# Fitting a nanobody to a ribbon-helix-helix protein

How does a binder grip a surface where greasy side chains lie among charged ones, and helices give way to loops? It must cover nonpolar atoms without stranding polar groups away from water. That is the problem posed by our target, a ribbon-helix-helix domain-containing protein from Rhodobacterales. All structures and outcomes here are computed predictions, plausible but untested by experiment.

Target sequence: MKGPPQKHSLTLKGHRTSVSLEAEFWLAFRAIAARQGRPLNDLAAEIDAARMPGTGLASALRVFVLKDLQSRAGPPSADSSRDASEKNGTDPSNGVCSPVATARPE

Starting nanobody (VHH): QLQLQESGPGLVKPSETLSLTCTVSFGRINQGVYYWGWIRQPPGKGLEWIGHINLFESTNYEPSLENRVTISVDTSKNQFSLKLSSVTAADTAVYYCARGNTGGYFDHRGQGTLVTVSS

Co-folded model of the target and the binder:
Amino acid sequence: MKGPPQKHSLTLKGHRTSVSLEAEFWLAFRAIAARQGRPLNDLAAEIDAARMPGTGLASALRVFVLKDLQSRAGPPSADSSRDASEKNGTDPSNGVCSPVATARPE
Amino acid sequence: QLQLQESGPGLVKPSETLSLTCTVSFGRINQGVYYWGWIRQPPGKGLEWIGHINLFESTNYEPSLENRVTISVDTSKNQFSLKLSSVTAADTAVYYCARGNTGGYFDHRGQGTLVTVSS
Repeated sequence: MKGPPQKHSLTLKGHRTSVSLEAEFWLAFRAIAARQGRPLNDLAAEIDAARMPGTGLASALRVFVLKDLQSRAGPPSADSSRDASEKNGTDPSNGVCSPVATARPE
Repeated sequence: QLQLQESGPGLVKPSETLSLTCTVSFGRINQGVYYWGWIRQPPGKGLEWIGHINLFESTNYEPSLENRVTISVDTSKNQFSLKLSSVTAADTAVYYCARGNTGGYFDHRGQGTLVTVSS
């Protein structure tokens, strides 16, 4: 018998919120942020902005953790030996229209 | 450094489906929250956004293409793909795969692959 989900505090874009997650998911989420060198709240805010319409934040966090775990345990990836070096990439493409953000992020 | 590479047939017959795959190297599709997208440049024209998908498989498509386009992801192969159905000569273009962030522009782009729609 495991205990109920526990409430955890997050700050999303300056607003406090809480999410109820089982300890295993919360710990895994924190571990992912640490491996990426990311502040936890920043990663949570990005997940909140990217989640499917109609899903709650807790559900999106569990799915994010699951997908990260599946990626690390799956068949061979073309990743190099460096798994955390991806930061601000240069943009050599010049003149690329910025189609992603405007009125339609999901 | 993250690399994106397009692959797929360079010649597609009218009314058929254009199918391209982008292979991602030196980074993983579901590490972090990114948007994985397709853009194209028809001959003599500017870049046109086609659409994108994120790790939750949430998609957004250019409205004029929405009924013909499908973007999907295969995280086990670290790839994402484009299918554009019912192509015509107007779909002849250089196609690029790209990664975007929440800042609203692509920060990495592939080399591009020419797809010609012709009999």

Numbering is sequential along each chain, with no antibody scheme. Each trial alters the working design, the best so far, and is compared with it.

## Trial 1

Q: What happens to binding when the nanobody carries p.Val33Leu?

A: Predicted binding deteriorates, so valine stays. In CDR1, Val33 rests against target Glu46, Ile47 and Phe64. The leucine variant cannot be placed reliably. Both residues are hydrophobic, which points to size or shape as the difficulty.

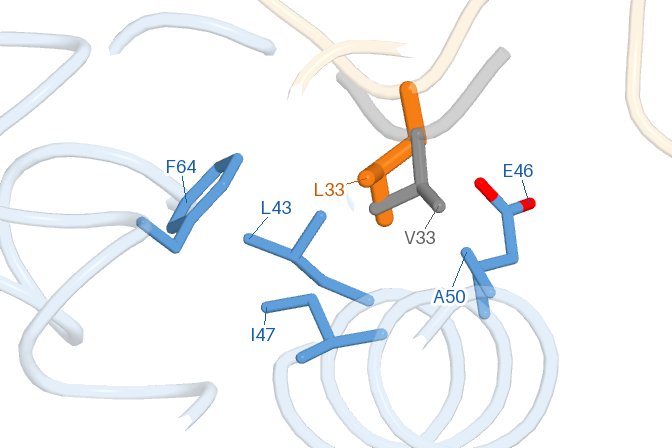
The p.Val33Leu site, with the old side chain gray, the new one orange and target residues, including Glu46, Ile47 and Phe64, blue. These views use one predicted model apiece and draw its polar contacts as dashes; some don't hold up in repeat predictions, and the text doesn't count them.

## Trial 2

Q: What is the predicted effect of p.Ser58Gly, in brief?

A: Strongly negative, and it is dropped. Ser58 in CDR2 only grazes target Ala50 and Met52, yet with glycine no dependable complex emerges. Glycine may loosen the loop as well as removing a polar group.

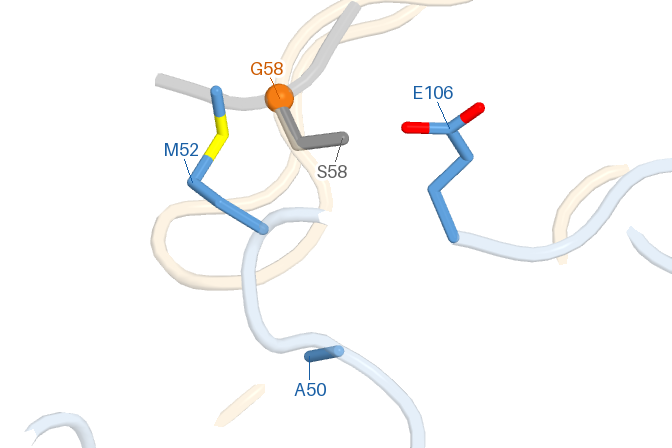
The p.Ser58Gly variant laid onto the earlier pose, near target Ala50 and Met52.

## Trial 3

Q: Is modelled binding increased, decreased or unchanged by p.Asn54Asp?

A: Greatly decreased, so asparagine remains. Asn54 in CDR2 hydrogen-bonds to the backbone of target Ala50, whereas the variant's placement is uncertain. Aspartate has a similar shape but cannot donate a hydrogen bond, and its charge probably sits badly beside a backbone carbonyl.

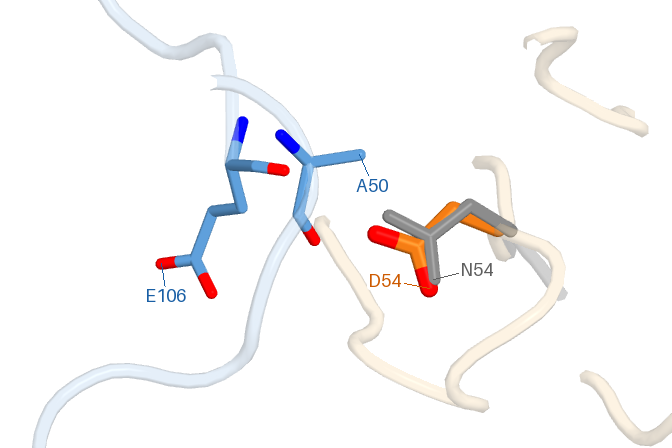
The p.Asn54Asp variant laid onto the earlier pose, near target Ala50 and Glu106.

## Trial 4

Q: Would p.His52Tyr with p.Thr102His be expected to raise or lower binding?

A: Lower it, most likely, and neither is kept. His52 in CDR2 meets target Val100, and Thr102 in CDR3 meets target Glu46. Both replacements add bulk and might crowd these contacts, but without a trustworthy structure or separate tests we cannot blame either.

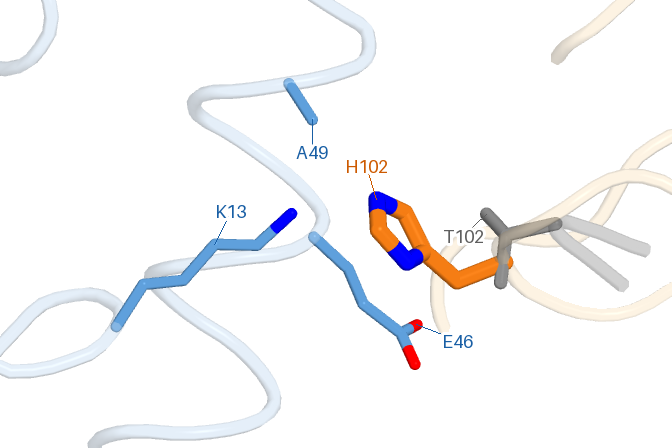
The p.Thr102His site with target Lys13, Glu46 and Ala49.

## Trial 5

Q: What happens to binding with p.Phe56Arg?

A: It is predicted to deteriorate sharply, so phenylalanine stays. Phe56 in CDR2 nestles among target Ile47, Ala50, Arg51, Ala60, Val63 and Phe64. Arginine yields no convincing arrangement, probably because this largely nonpolar pocket cannot compensate for burying a charge.

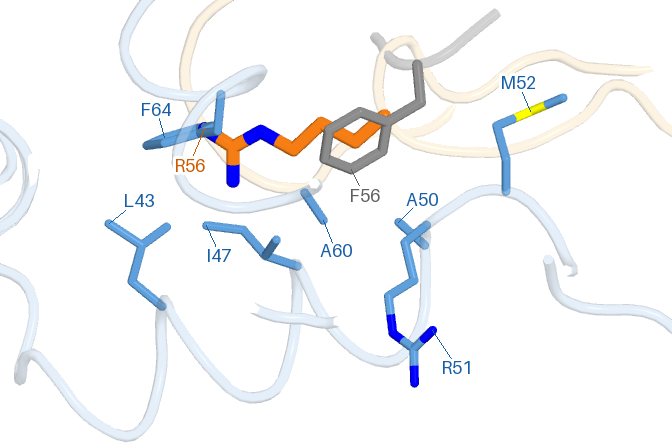
The p.Phe56Arg variant laid onto the earlier pose, among target Ile47, Ala50, Ala60 and Phe64.

## Trial 6

Q: What is the computed effect of p.Gly27His with p.Ser58Thr?

A: Neutral, and neither is adopted. In CDR1, Gly27 brushes target Asp79, while histidine finds no lasting partner. Binder Thr58 retains a hydroxyl and serine's light contact with target Ala50 and Met52, also skimming Arg51 and Glu106. The binder shifts, and its Gln31 leaves target Arg72.

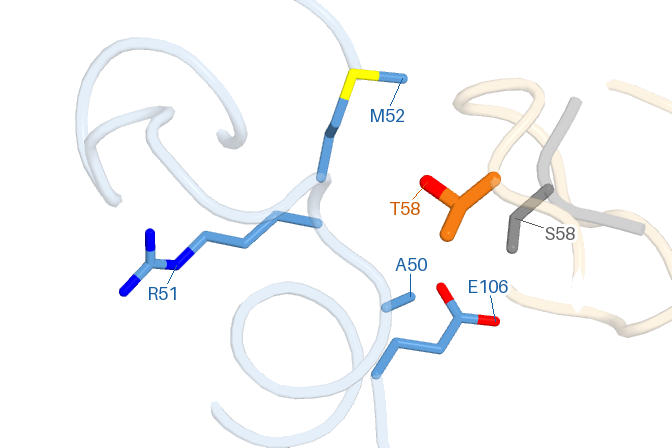
The p.Ser58Thr site with target Ala50, Arg51, Met52 and Glu106.

## Trial 7

Q: Is predicted binding increased, decreased or unchanged by p.Phe56Val with p.Glu57Gln?

A: Greatly decreased, so both are discarded. Binder Phe56 occupies the pocket, while neighbouring Glu57 hardly reaches target Met52. The variant has no reliable placement. Valine may be too small to stand in for the ring, though the paired replacement prevents a firm attribution.

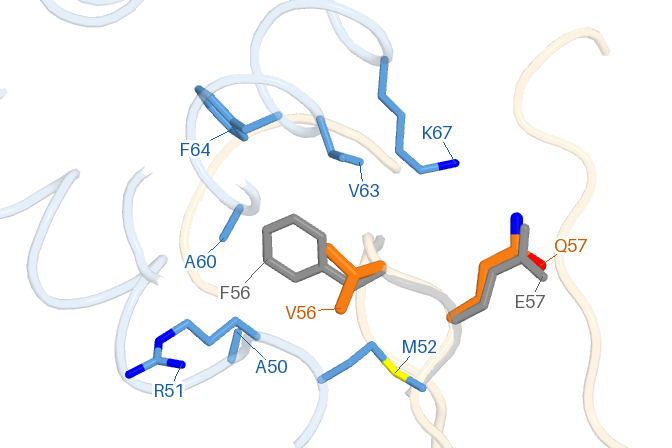
The p.Phe56Val and p.Glu57Gln variant laid onto the earlier pose, near target Met52, Val63 and Phe64.

## Trial 8

Q: Would p.Arg28Tyr be expected to raise or lower binding?

A: Neither, most likely, and arginine stays. Arg28 in CDR1 leans on target Ser71 and forms a salt bridge with target Asp79. Tyrosine keeps only the Ser71 contact as the binder moves. The bridge seems dispensable, perhaps because water competes for both charges.

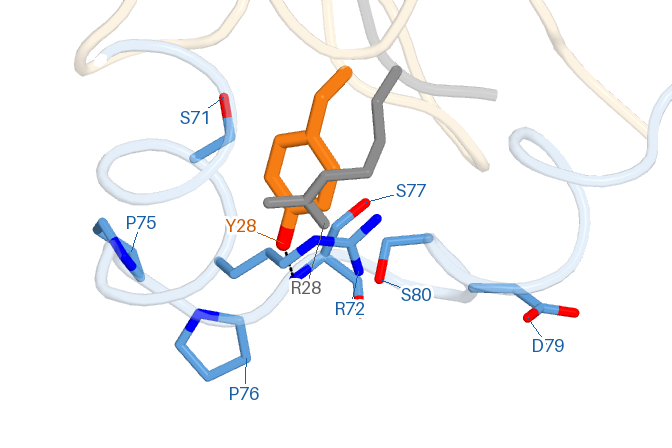
The p.Arg28Tyr site with target Ser71, Arg72 and Asp79.

## Trial 9

Q: What happens to binding when CDR3 carries p.Gly103Lys?

A: Predicted binding improves, and Lys103 joins the working design. Like glycine, it merely grazes target Ala101, so its own contacts do not explain the gain. Elsewhere, binder Thr102 gains a hydrogen bond to target Glu46, while binder Gln31 loses target Arg72. Lysine may act indirectly, through loop shape.

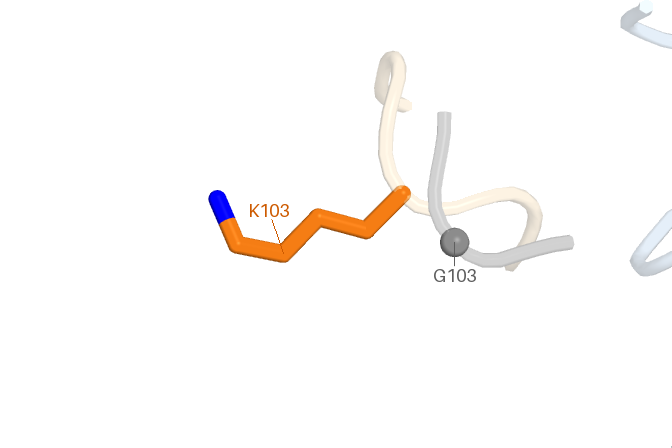
The p.Gly103Lys site, with no target residue close enough to draw.

## Trial 10

Q: What is the modelled effect of p.Ser58Asn with p.Gly104Tyr?

A: Positive, and both are carried forward. Where serine made glancing contact, binder Asn58 hydrogen-bonds to the backbone of target Ala50 and Arg51 and lies against Met52. In CDR3, position 104 moves its backbone-to-backbone hydrogen bond from target Ala101 to target Thr102, and the tyrosine meets target Pro105. The binder repositions, and its own Thr102 loses target Glu46. Either replacement, or both, could supply the gain.

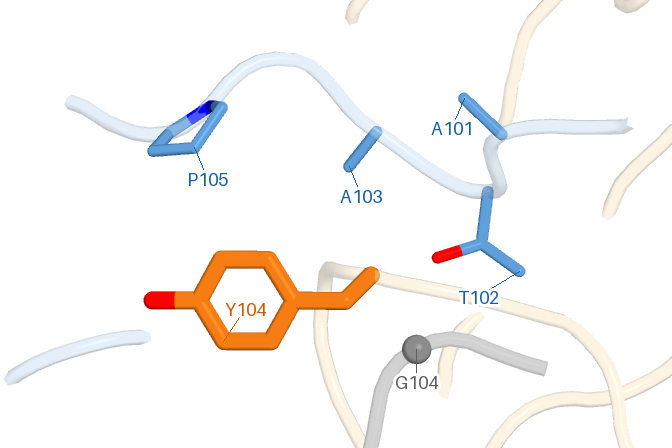
The p.Gly104Tyr site with target Ala101, Thr102, Ala103 and Pro105.

## Trial 11

Q: Is computed binding increased, decreased or unchanged by p.Asn58Met with p.His108Lys?

A: Greatly decreased, and neither is kept. In a shifted complex, binder Met58 touches target Met52 and Pro53 but lacks asparagine's hydrogen bonds. In CDR3, His108 rests on target Gly89, whereas lysine holds no consistent contact. The missing bonds are a plausible cause, though both replacements may contribute.

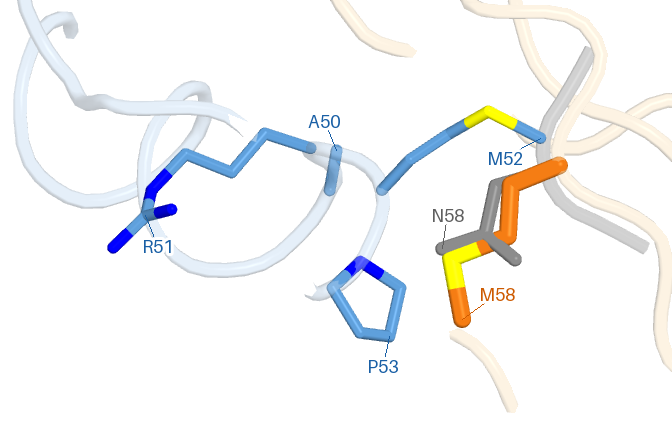
The p.Asn58Met site with target Ala50, Arg51, Met52 and Pro53.

## Trial 12

Q: Would p.Asp107Thr be expected to raise or lower binding?

A: Raise it, most likely, so Thr107 enters the working design. In CDR3, aspartate skims target Gly89 and Thr90, and threonine skims only Thr90. Binder Phe106 now reaches target Val96, suggesting that the replacement helps its neighbour settle.

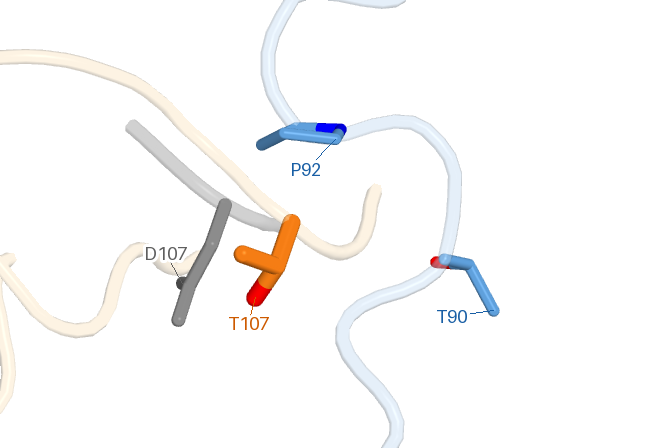
The p.Asp107Thr site with target Thr90 and Pro92.

## Trial 13

Q: What happens to binding with p.Asn60Asp?

A: It is predicted to stay level, so asparagine remains. Asn60 in CDR2 has no regular partner, while aspartate forms a salt bridge with target Arg104. The binder shifts, its Ile39 and Phe106 trading target Val96 for Val100. Gains and losses may simply cancel.

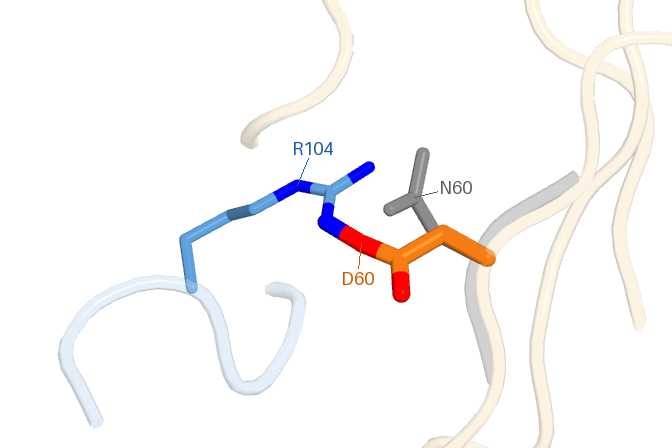
The p.Asn60Asp site near target Arg104, with the old binder laid onto the new pose.

## Trial 14

Q: What is the predicted effect of p.Tyr34Asn?

A: Neutral, and tyrosine stays. Tyr34 in CDR1 lies against target Asp83 and hydrogen-bonds to it, while asparagine makes no persistent contact. As the complex rearranges, binder Trp49 meets target Ala103 and binder His108 meets target Asp91, possibly offsetting this and other losses.

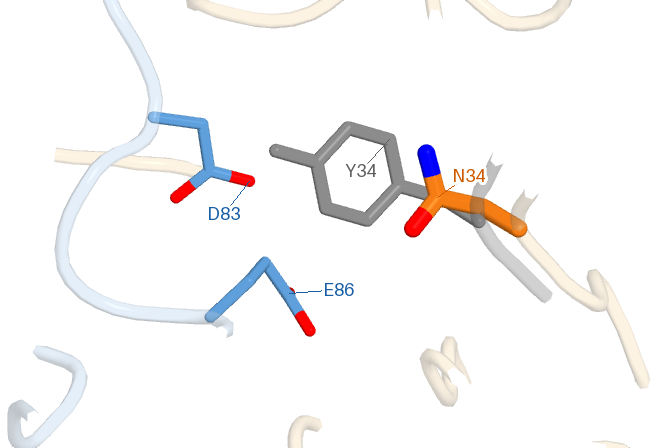
The p.Tyr34Asn site with target Asp83 and Glu86.

## Trial 15

Q: In the present working design, is modelled binding increased, decreased or unchanged by p.Val33Leu?

A: Greatly decreased, so valine is retained. Leucine reaches the same target residues, Glu46, Ile47 and Phe64, but the binder moves. Its Gln31 loses target Ser71, hydrogen bond included, and its Ile39 loses target Val96. The longer side chain may push the wider interface out of register.

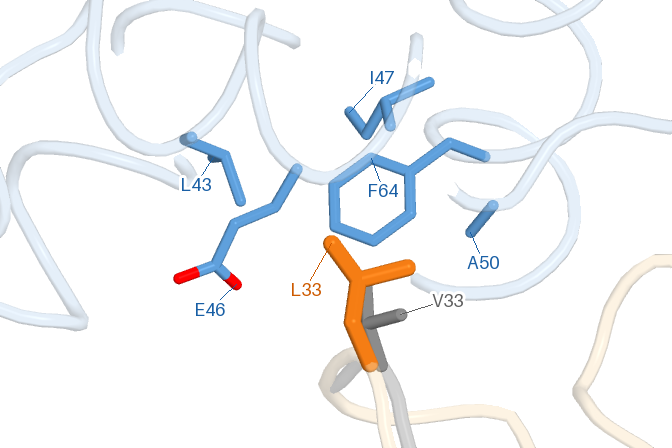
The p.Val33Leu site with target Leu43, Glu46, Ile47 and Phe64.

## Trial 16

Q: Would p.Asn58Gly be expected to raise or lower binding?

A: Lower it, probably by a lot, so asparagine stays. Glycine removes the side chain that engages target Ala50, Arg51 and Met52, and no credible complex results. This single replacement supports a role for position 58, whether through those contacts or through restraint of the loop.

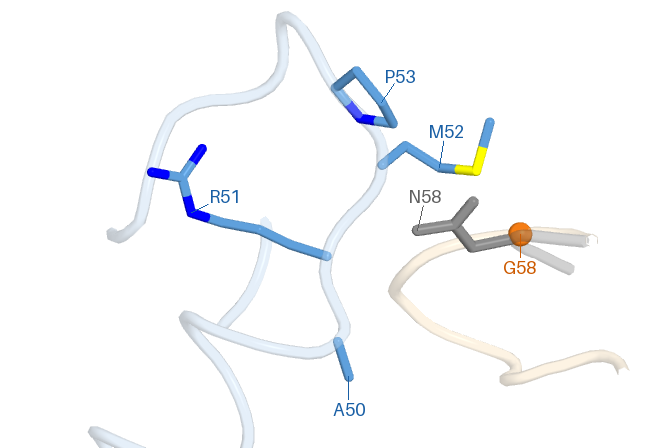
The p.Asn58Gly variant laid onto the earlier pose, near target Ala50, Arg51 and Met52.

## Trial 17

Q: What happens to binding with p.Asn54Ile and p.Thr107Asn together?

A: Predicted binding deteriorates severely, and both are dropped. The variant cannot be positioned with confidence. Isoleucine's side chain cannot reproduce binder Asn54's hydrogen bond to target Ala50, whereas binder Thr107 only brushes target Thr90. Trial 3 makes position 54 the likelier cause, without settling the matter.

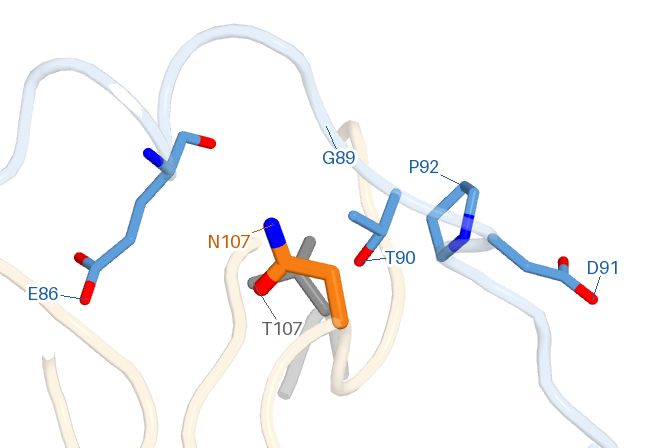
The p.Thr107Asn site in the variant laid onto the earlier pose, near target Gly89, Thr90 and Asp91.

## What this target asks of a binder

The best design comes from trial 12 and carries p.Ser58Asn, p.Gly103Lys, p.Gly104Tyr and p.Asp107Thr. It is predicted to bind far better than the start, with a confidently modelled interface.

Final sequence: QLQLQESGPGLVKPSETLSLTCTVSFGRINQGVYYWGWIRQPPGKGLEWIGHINLFENTNYEPSLENRVTISVDTSKNQFSLKLSSVTAADTAVYYCARGNTKYYFTHRGQGTLVTVSS

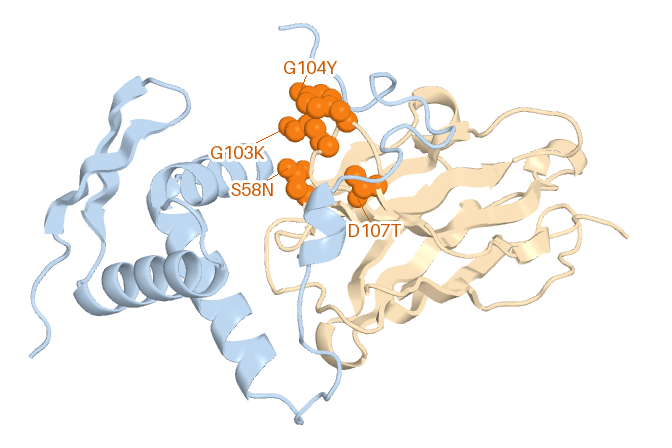
The whole final complex, with the target pale blue, the binder pale orange and side chains that differ from the start as orange spheres.

The predictions favor a closely fitted hydrophobic centre against the target's helices: an aromatic ring at binder position 56 and a compact valine at 33. Beside it, they favor neutral asparagines at 54 and 58, which hydrogen-bond to the target backbone around Ala50 and Arg51.

In CDR3, they favor Lys103 and Thr107, whose benefits appear indirect. Binder Tyr104, never tested alone, ends up against target Thr102 and Ala103, with a backbone hydrogen bond to target Ser98. Binder positions 28, 34 and 60 tolerate the replacements tried, even when a salt bridge comes or goes.

The predictions argue against leucine at 33, a charge at 54 or 56, and glycine at 58. With less certainty, because the evidence comes from paired replacements, they also discourage shrinking 56 or putting nonpolar side chains at 54 and 58.